# Side-chain changes in a minibinder against RuvC

Target, the bacterial crossover junction endodeoxyribonuclease RuvC: MRVLGIDPGSQSTGFGIIDHDETRYKVRAFGTIKPSRRLPFHLKLNEIARGVEEIIVAHSPDEVAIESPFYAQNIKTAIALGQVRGAVLVAVASTGRPLAEYSALEIKKAVTGYGQAEKQQVNTMVKALLNVEEEVETDASDALAAAICHLNTRMFQKSVEESAAGGKR

Starting minibinder, 77 residues: KIKLRLVKEDDLYYTYEAEIPAEDADYARDVLDNDDTSQGEFDDGNTNPPSVAYVIFEYDDDGEREYIILIIRIKRQ

Modelled complex:
Amino acid sequence: MRVLGIDPGSQSTGFGIIDHDETRYKVRAFGTIKPSRRLPFHLKLNEIARGVEEIIVAHSPDEVAIESPFYAQNIKTAIALGQVRGAVLVAVASTGRPLAEYSALEIKKAVTGYGQAEKQQVNTMVKALLNVEEEVETDASDALAAAICHLNTRMFQKSVEESAAGGKR
Amino acid sequence: KIKLRLVKEDDLYYTYEAEIPAEDADYARDVLDNDDTSQGEFDDGNTNPPSVAYVIFEYDDDGEREYIILIIRIKRQ
Repeated sequence: MRVLGIDPGSQSTGFGIIDHDETRYKVRAFGTIKPSRRLPFHLKLNEIARGVEEIIVAHSPDEVAIESPFYAQNIKTAIALGQVRGAVLVAVASTGRPLAEYSALEIKKAVTGYGQAEKQQVNTMVKALLNVEEEVETDASDALAAAICHLNTRMFQKSVEESAAGGKR
Repeated sequence: KIKLRLVKEDDLYYTYEAEIPAEDADYARDVLDNDDTSQGEFDDGNTNPPSVAYVIFEYDDDGEREYIILIIRIKRQ
């Protein structure tokens, strides 16, 4: 199964693509989409949406994972993040791919075993789990972490379904 | 300078690529974050500033990679 993780951001949107073959994670790609600082905000949203669509077309993920919204103390920041998320959600929907959302706590726990892990701990664990030696931008590692969380969730769901199916019909 | 190669165009954009040694990734990101076409850090043959950049690490089936892929989109008009 191939999963695309996305970490929305107006200046940098992270993405990560992970294959799961049998019992192993295999990283296929990760990176960031960086709209020009000179663009008006609505054109930044357009470039992010187009970038997400192009990544989905190029890599053909089976499913997409994104972090759930969280509380922001600054109203302007919360609105801006919501608008970027909206652009990403629309882009994913336009491709027909299933979308799943995970809290920051779920993602951190899936990667580190601790819900209160620091960002650097998440980055370090993502690199270790995927055997990535290169430096990874935080936005890309957060996107990969969401993908790992989704893969773990899907493997658990499949195990439960197989156990239930084997007993009755 | 980072040498760009035209790989695609559509009604709105030219799309350029460069393969950059992974060791130069931080330099490429700094150039993108501070891009000012008057400085001439990208040799694309086009005077329009980039509208978006992608910094992509891609892996082959063996999990090996020596380069990053930089993709830059420039508006045609």

The site comprised a target strand (K26 to P35), the loop after it (S36 to L39), a helix bearing E47, R50 and E54, and an acidic loop bearing E134, E135 and E137. The binder's fourth strand paired with the target along its backbone at binder positions 51, 53, 55, 57 and 59. All structures and effects on binding were computed, and none was tested experimentally.

## 1. Position 35

Changing D to E at position 35 greatly increased predicted affinity, and the variant became the current lead. In this binder loop, aspartate had only grazed target R37 and R38. Glutamate lay against target R38 and formed a salt bridge with it, probably because the extra methylene brought its charge within reach.

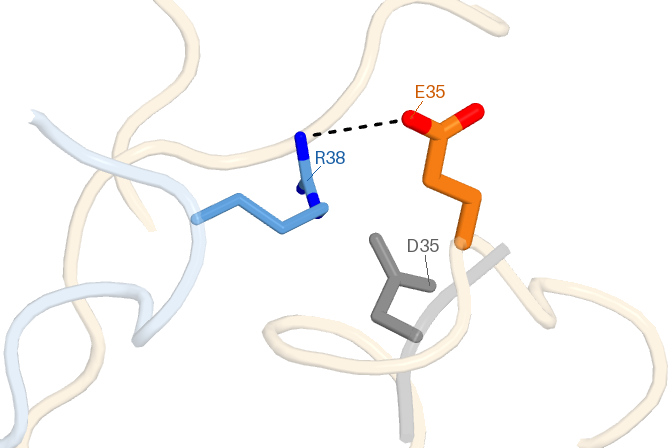
D to E at position 35 beside target R38, with the old binder laid onto the new pose (old side chain gray, new orange, target blue). Throughout, dashed lines are the polar contacts of just the one model drawn; the discussion ignores those that don't recur across predictions.

## 2. Positions 12, 35, 54 and 55

This step combined L to E at position 12, E to D at 35, Y to S at 54 and V to T at 55, and ranked far worse than the current lead. Binder D35 lost the salt bridge to target R38. In the strand, serine gave up tyrosine's packing with target I33 and G51 and its hydrogen bond to target E54. New contacts, including a salt bridge from binder E12 to target R50 and a hydrogen bond from binder T55 to target T32, evidently did not compensate.

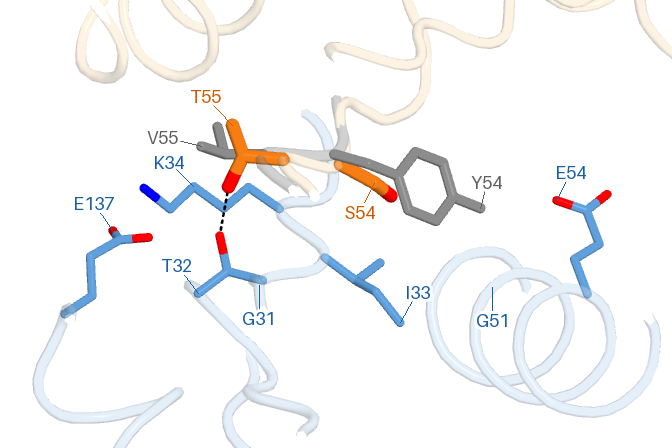
V to T at position 55 and Y to S at 54, near target T32, I33, G51 and E54.

## 3. Positions 29, 50, 54 and 60

The modelled interaction became far weaker with R to E at position 29, P to T at 50, Y to V at 54 and D to E at 60. The variant could not be placed reliably on the target. Previously, binder R29, P50 and D60 had made hydrogen bonds to the target, and binder Y54 had covered target I33. No single change could be blamed.

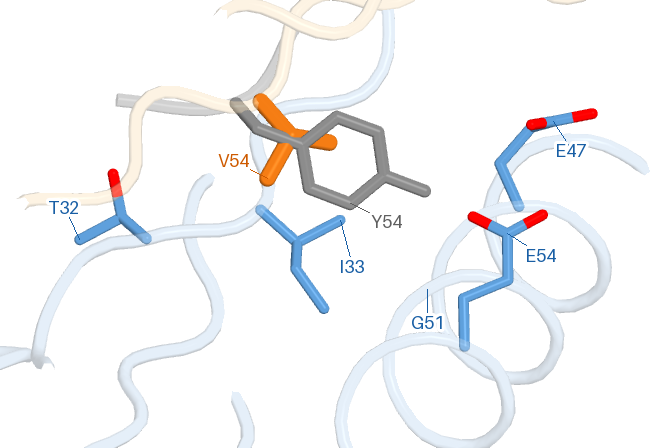
Y to V at position 54, with target I33, G51 and E54.

## 4. Position 51

Predicted affinity decreased when S was changed to A at position 51. This strand residue kept its backbone pairing with target S36, but binder L32 and D33 lost their packing against target S36 and R37, while other contacts formed. A polar side chain may suit this end of the strand better, although serine had shown no steady side-chain contact.

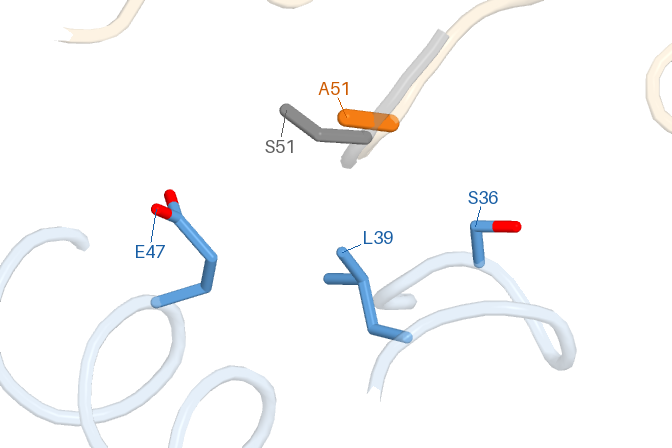
S to A at position 51, with target S36, L39 and E47.

## 5. Position 55

With V to T at position 55 alone, the design was expected to be a far weaker binder. The backbone bond to target T32 persisted, while contacts around target K34 to R37 rearranged. Threonine resembles valine in shape but swaps a methyl for a hydroxyl, which suggested that this strand position preferred a nonpolar side chain.

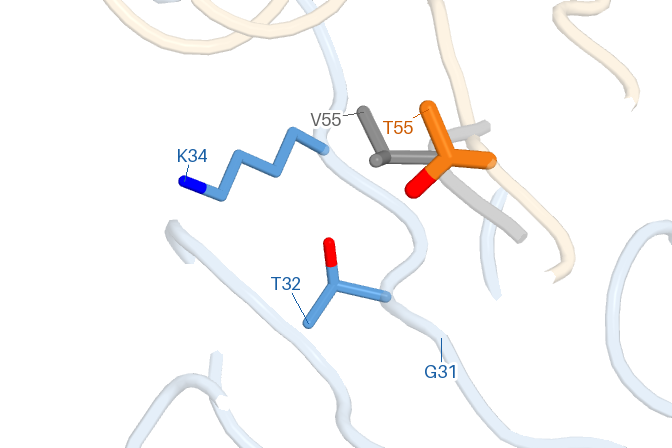
V to T at position 55, beside target G31, T32 and K34.

## 6. Positions 12, 33, 50 and 73

Together, L to D at position 12, D to Y at 33, P to D at 50 and R to I at 73 ranked far worse and gave no dependable binding geometry. In the current lead, binder D33 and P50 had hydrogen-bonded to target R37 and R38, and binder R73 had paired with target E54. Isoleucine cannot form that salt bridge, one of several possible causes.

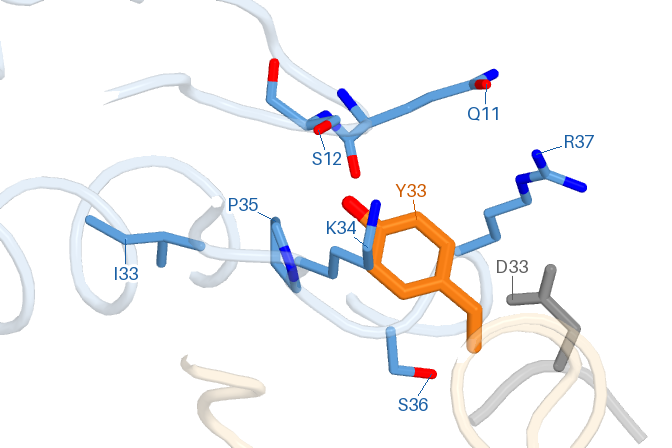
D to Y at position 33 near target K34 to R37, with the variant laid onto the earlier pose.

## 7. Positions 35, 51, 58 and 73

The changes were E to S at position 35, S to R at 51, E to G at 58 and R to E at 73. Predicted affinity decreased sharply, and the binder's placement was uncertain. The side chains that had formed salt bridges with target R38 and E54 were gone, and glycine may also have loosened the pairing strand.

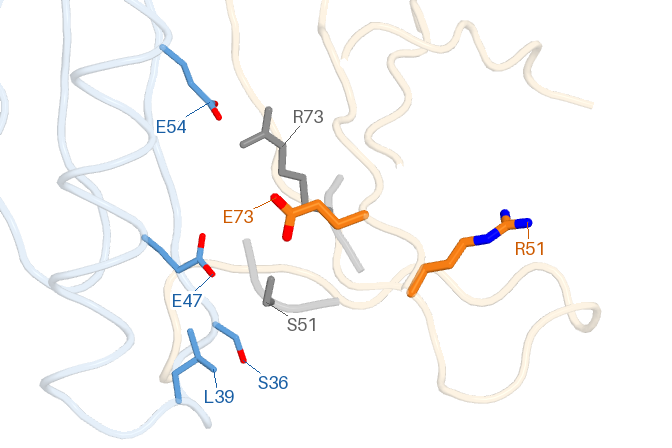
S to R at position 51 and R to E at 73, laid onto the earlier pose near target S36, L39, E47 and E54.

## 8. Positions 52, 54, 57 and 59

A variant carrying V to W at position 52, Y to T at 54, F to L at 57 and Y to F at 59 ranked far worse. No trustworthy complex emerged. The original strand residues had rested against target P35, I33, F30 and V27, and the tyrosines had hydrogen-bonded to target E54 and E134. Reshaping so much of this surface probably spoiled its fit.

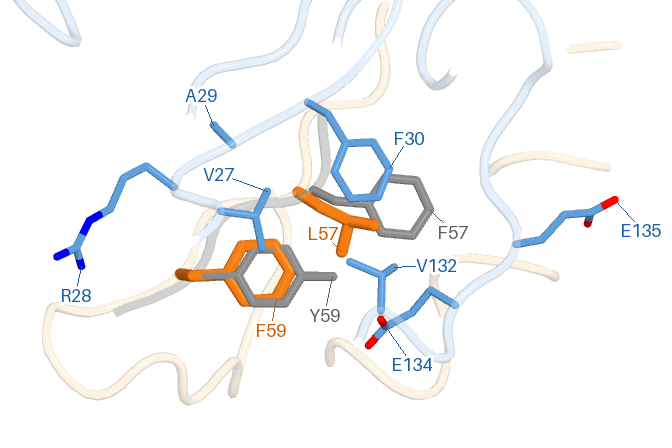
Y to F at position 59 and F to L at 57, near target V27, R28, F30 and E134.

## 9. Position 55

Changing V to L at position 55 made the modelled interaction far stronger, and this variant became the current lead. Leucine kept the backbone bond to target T32 and added no contact of its own. Elsewhere, binder D33 gained a salt bridge to target K34 and binder R29 met target E137, while some packing on target S36 and R37 was lost. A larger nonpolar side chain seemed to suit the position, but the contacts did not explain the size of the gain.

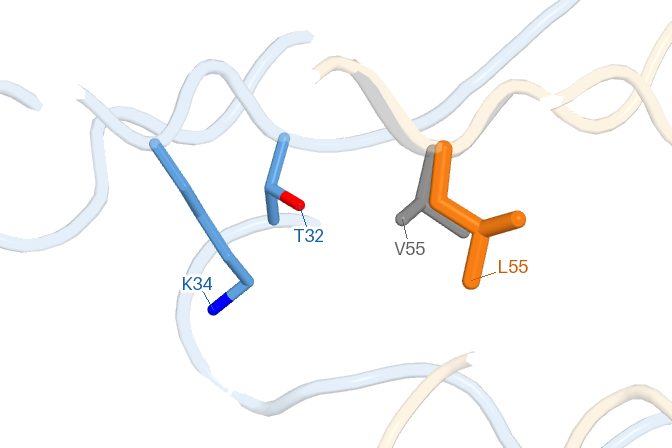
V to L at position 55, beside target T32 and K34.

## 10. Positions 32, 40, 51 and 54

Predicted affinity increased with L to I at position 32, G to Y at 40, S to N at 51 and Y to I at 54, and all four were carried forward. Binder N51 kept its backbone pairing and added hydrogen bonds to target R38 and E47, as suits an amide that both donates and accepts. Binder I54 lost tyrosine's bond to target E54 but sat against the hydrophobic target F15 and I33. Binder I32 still touched target K34, and binder Y40 made no lasting contact. The individual contributions were not separated.

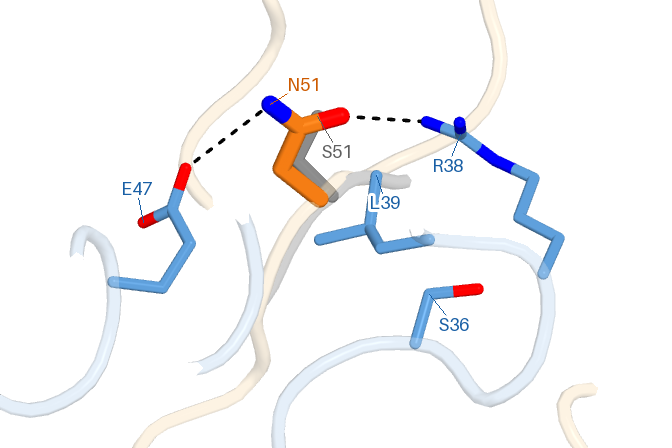
S to N at position 51, among target S36, R38, L39 and E47.

## 11. Position 26

The ranking barely moved after D to E at position 26, and the current lead was retained. Either acid placed a negative charge from the binder helix near target E135, so any repulsion presumably remained.

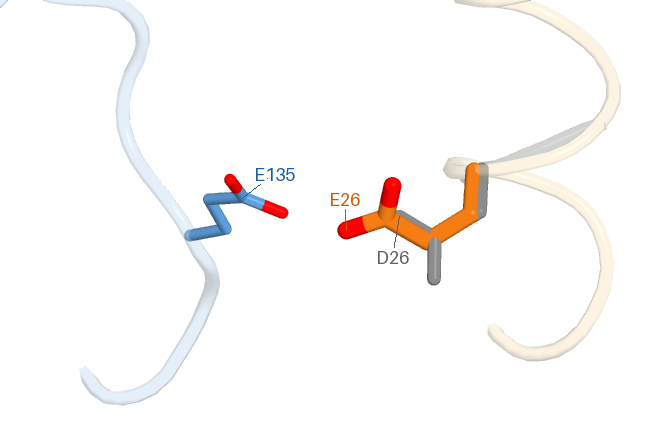
D to E at position 26, beside target E135.

## 12. Position 66

Changing E to K at position 66 left predicted affinity about the same and was not kept. On the binder's fifth strand, lysine turned a like-charge approach to target E134 into a salt bridge. The contacts did not explain why this brought no gain.

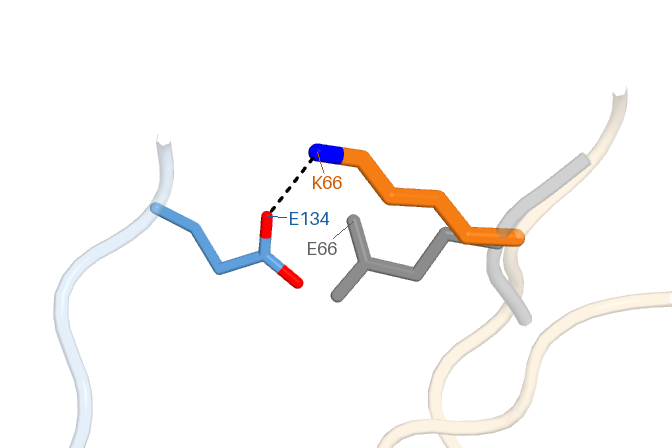
E to K at position 66, beside target E134.

## 13. Position 10

With D to N at position 10, the design was expected to be a far weaker binder and had no reliable bound position. The loop aspartate had formed a salt bridge with target R50. Asparagine is similar in size but neutral, so the charge was probably what mattered.

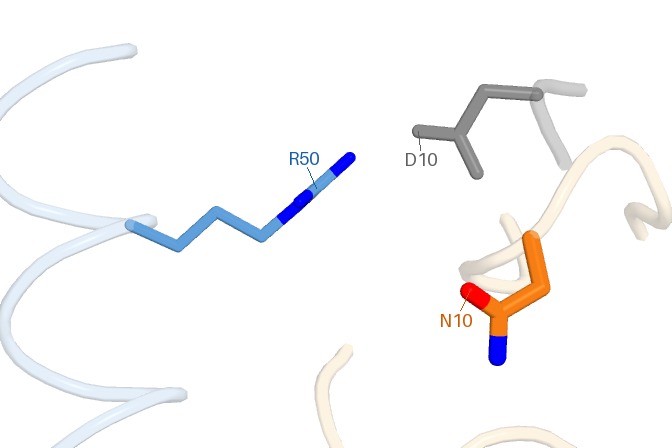
D to N at position 10 near target R50, with the variant laid onto the earlier pose.

## 14. Position 53

The change of A to Y at position 53 ranked about level with the current lead and was not adopted. Backbone pairing with target K34 held. The ring reached target S36 while binder I32 lost touch with target K34, possibly an even trade.

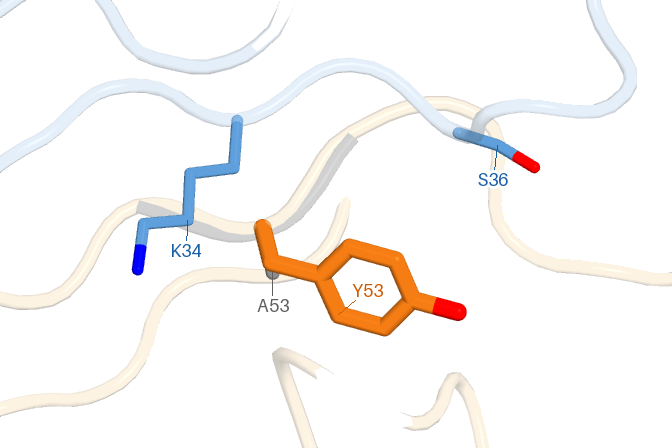
A to Y at position 53, with target K34 and S36.

## 15. Positions 35, 51, 55 and 61

The modelled interaction weakened with E to D at position 35, N to K at 51, L to M at 55 and D to N at 61. Binder K51 lacked asparagine's hydrogen bonds to target R38 and E47, and binder N61 lost the salt bridge to target R28. Binder D35 paired with target R38 instead of R37, and binder M55 kept its backbone bond. The lost polar contacts were plausible causes, though none was isolated.

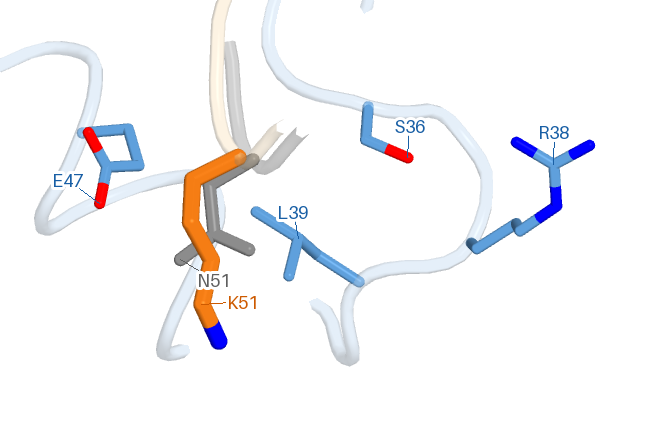
N to K at position 51, among target S36, R38, L39 and E47.

## 16. Positions 29, 33, 35 and 59

After R to N at position 29, D to Q at 33, E to L at 35 and Y to D at 59, predicted affinity decreased greatly. The first three changes removed salt bridges to target E135, K34 and R37, respectively. Binder D59 kept its backbone pairing but lost the ring's contacts with target V27, R28 and F30 and the hydrogen bond to target E134. Losses of both charge pairing and packing probably contributed.

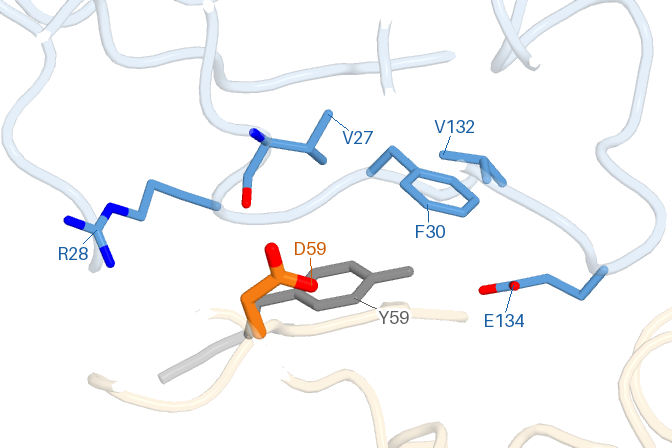
Y to D at position 59, near target V27, R28, F30 and E134.

## The final design and the target's preferences

The best design came from step 10, included the changes from steps 1 and 9, and ranked far better than the start, with a confidently predicted interface.

Final sequence: KIKLRLVKEDDLYYTYEAEIPAEDADYARDVIDNEDTSQYEFDDGNTNPPNVAILIFEYDDDGEREYIILIIRIKRQ

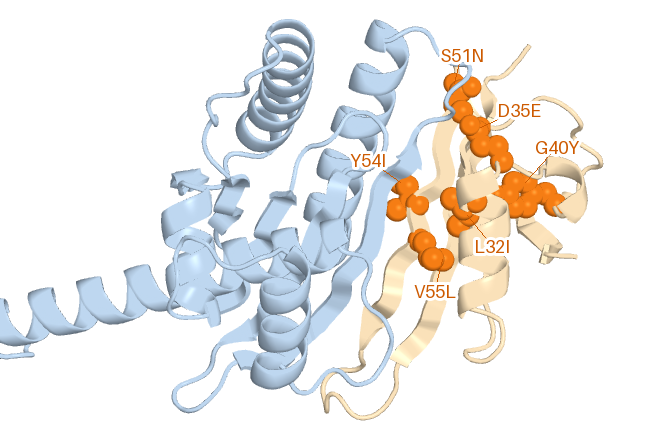
The final complex, with the target pale blue, the binder pale orange and side chains differing from the start as orange spheres.

The predictions favored a binder strand, positions 51 to 59, paired along target R28 to S36. Single changes supported leucine at binder position 55, glutamate at 35 beside target R37 and R38, and aspartate at 10 opposite target R50. Combined changes gave less direct support for asparagine at binder position 51, a sizeable hydrophobic residue at 54, aromatics at 57 and 59 over target F30, and salt bridges from binder R29, D33, D61 and R73.

The predictions disfavored threonine at binder position 55, alanine at 51, loss of the charge at 10, and combinations that stripped away strand packing or several salt bridges. The changes tried at binder positions 26, 53 and 66 made little difference, so an added contact alone did not ensure higher predicted affinity.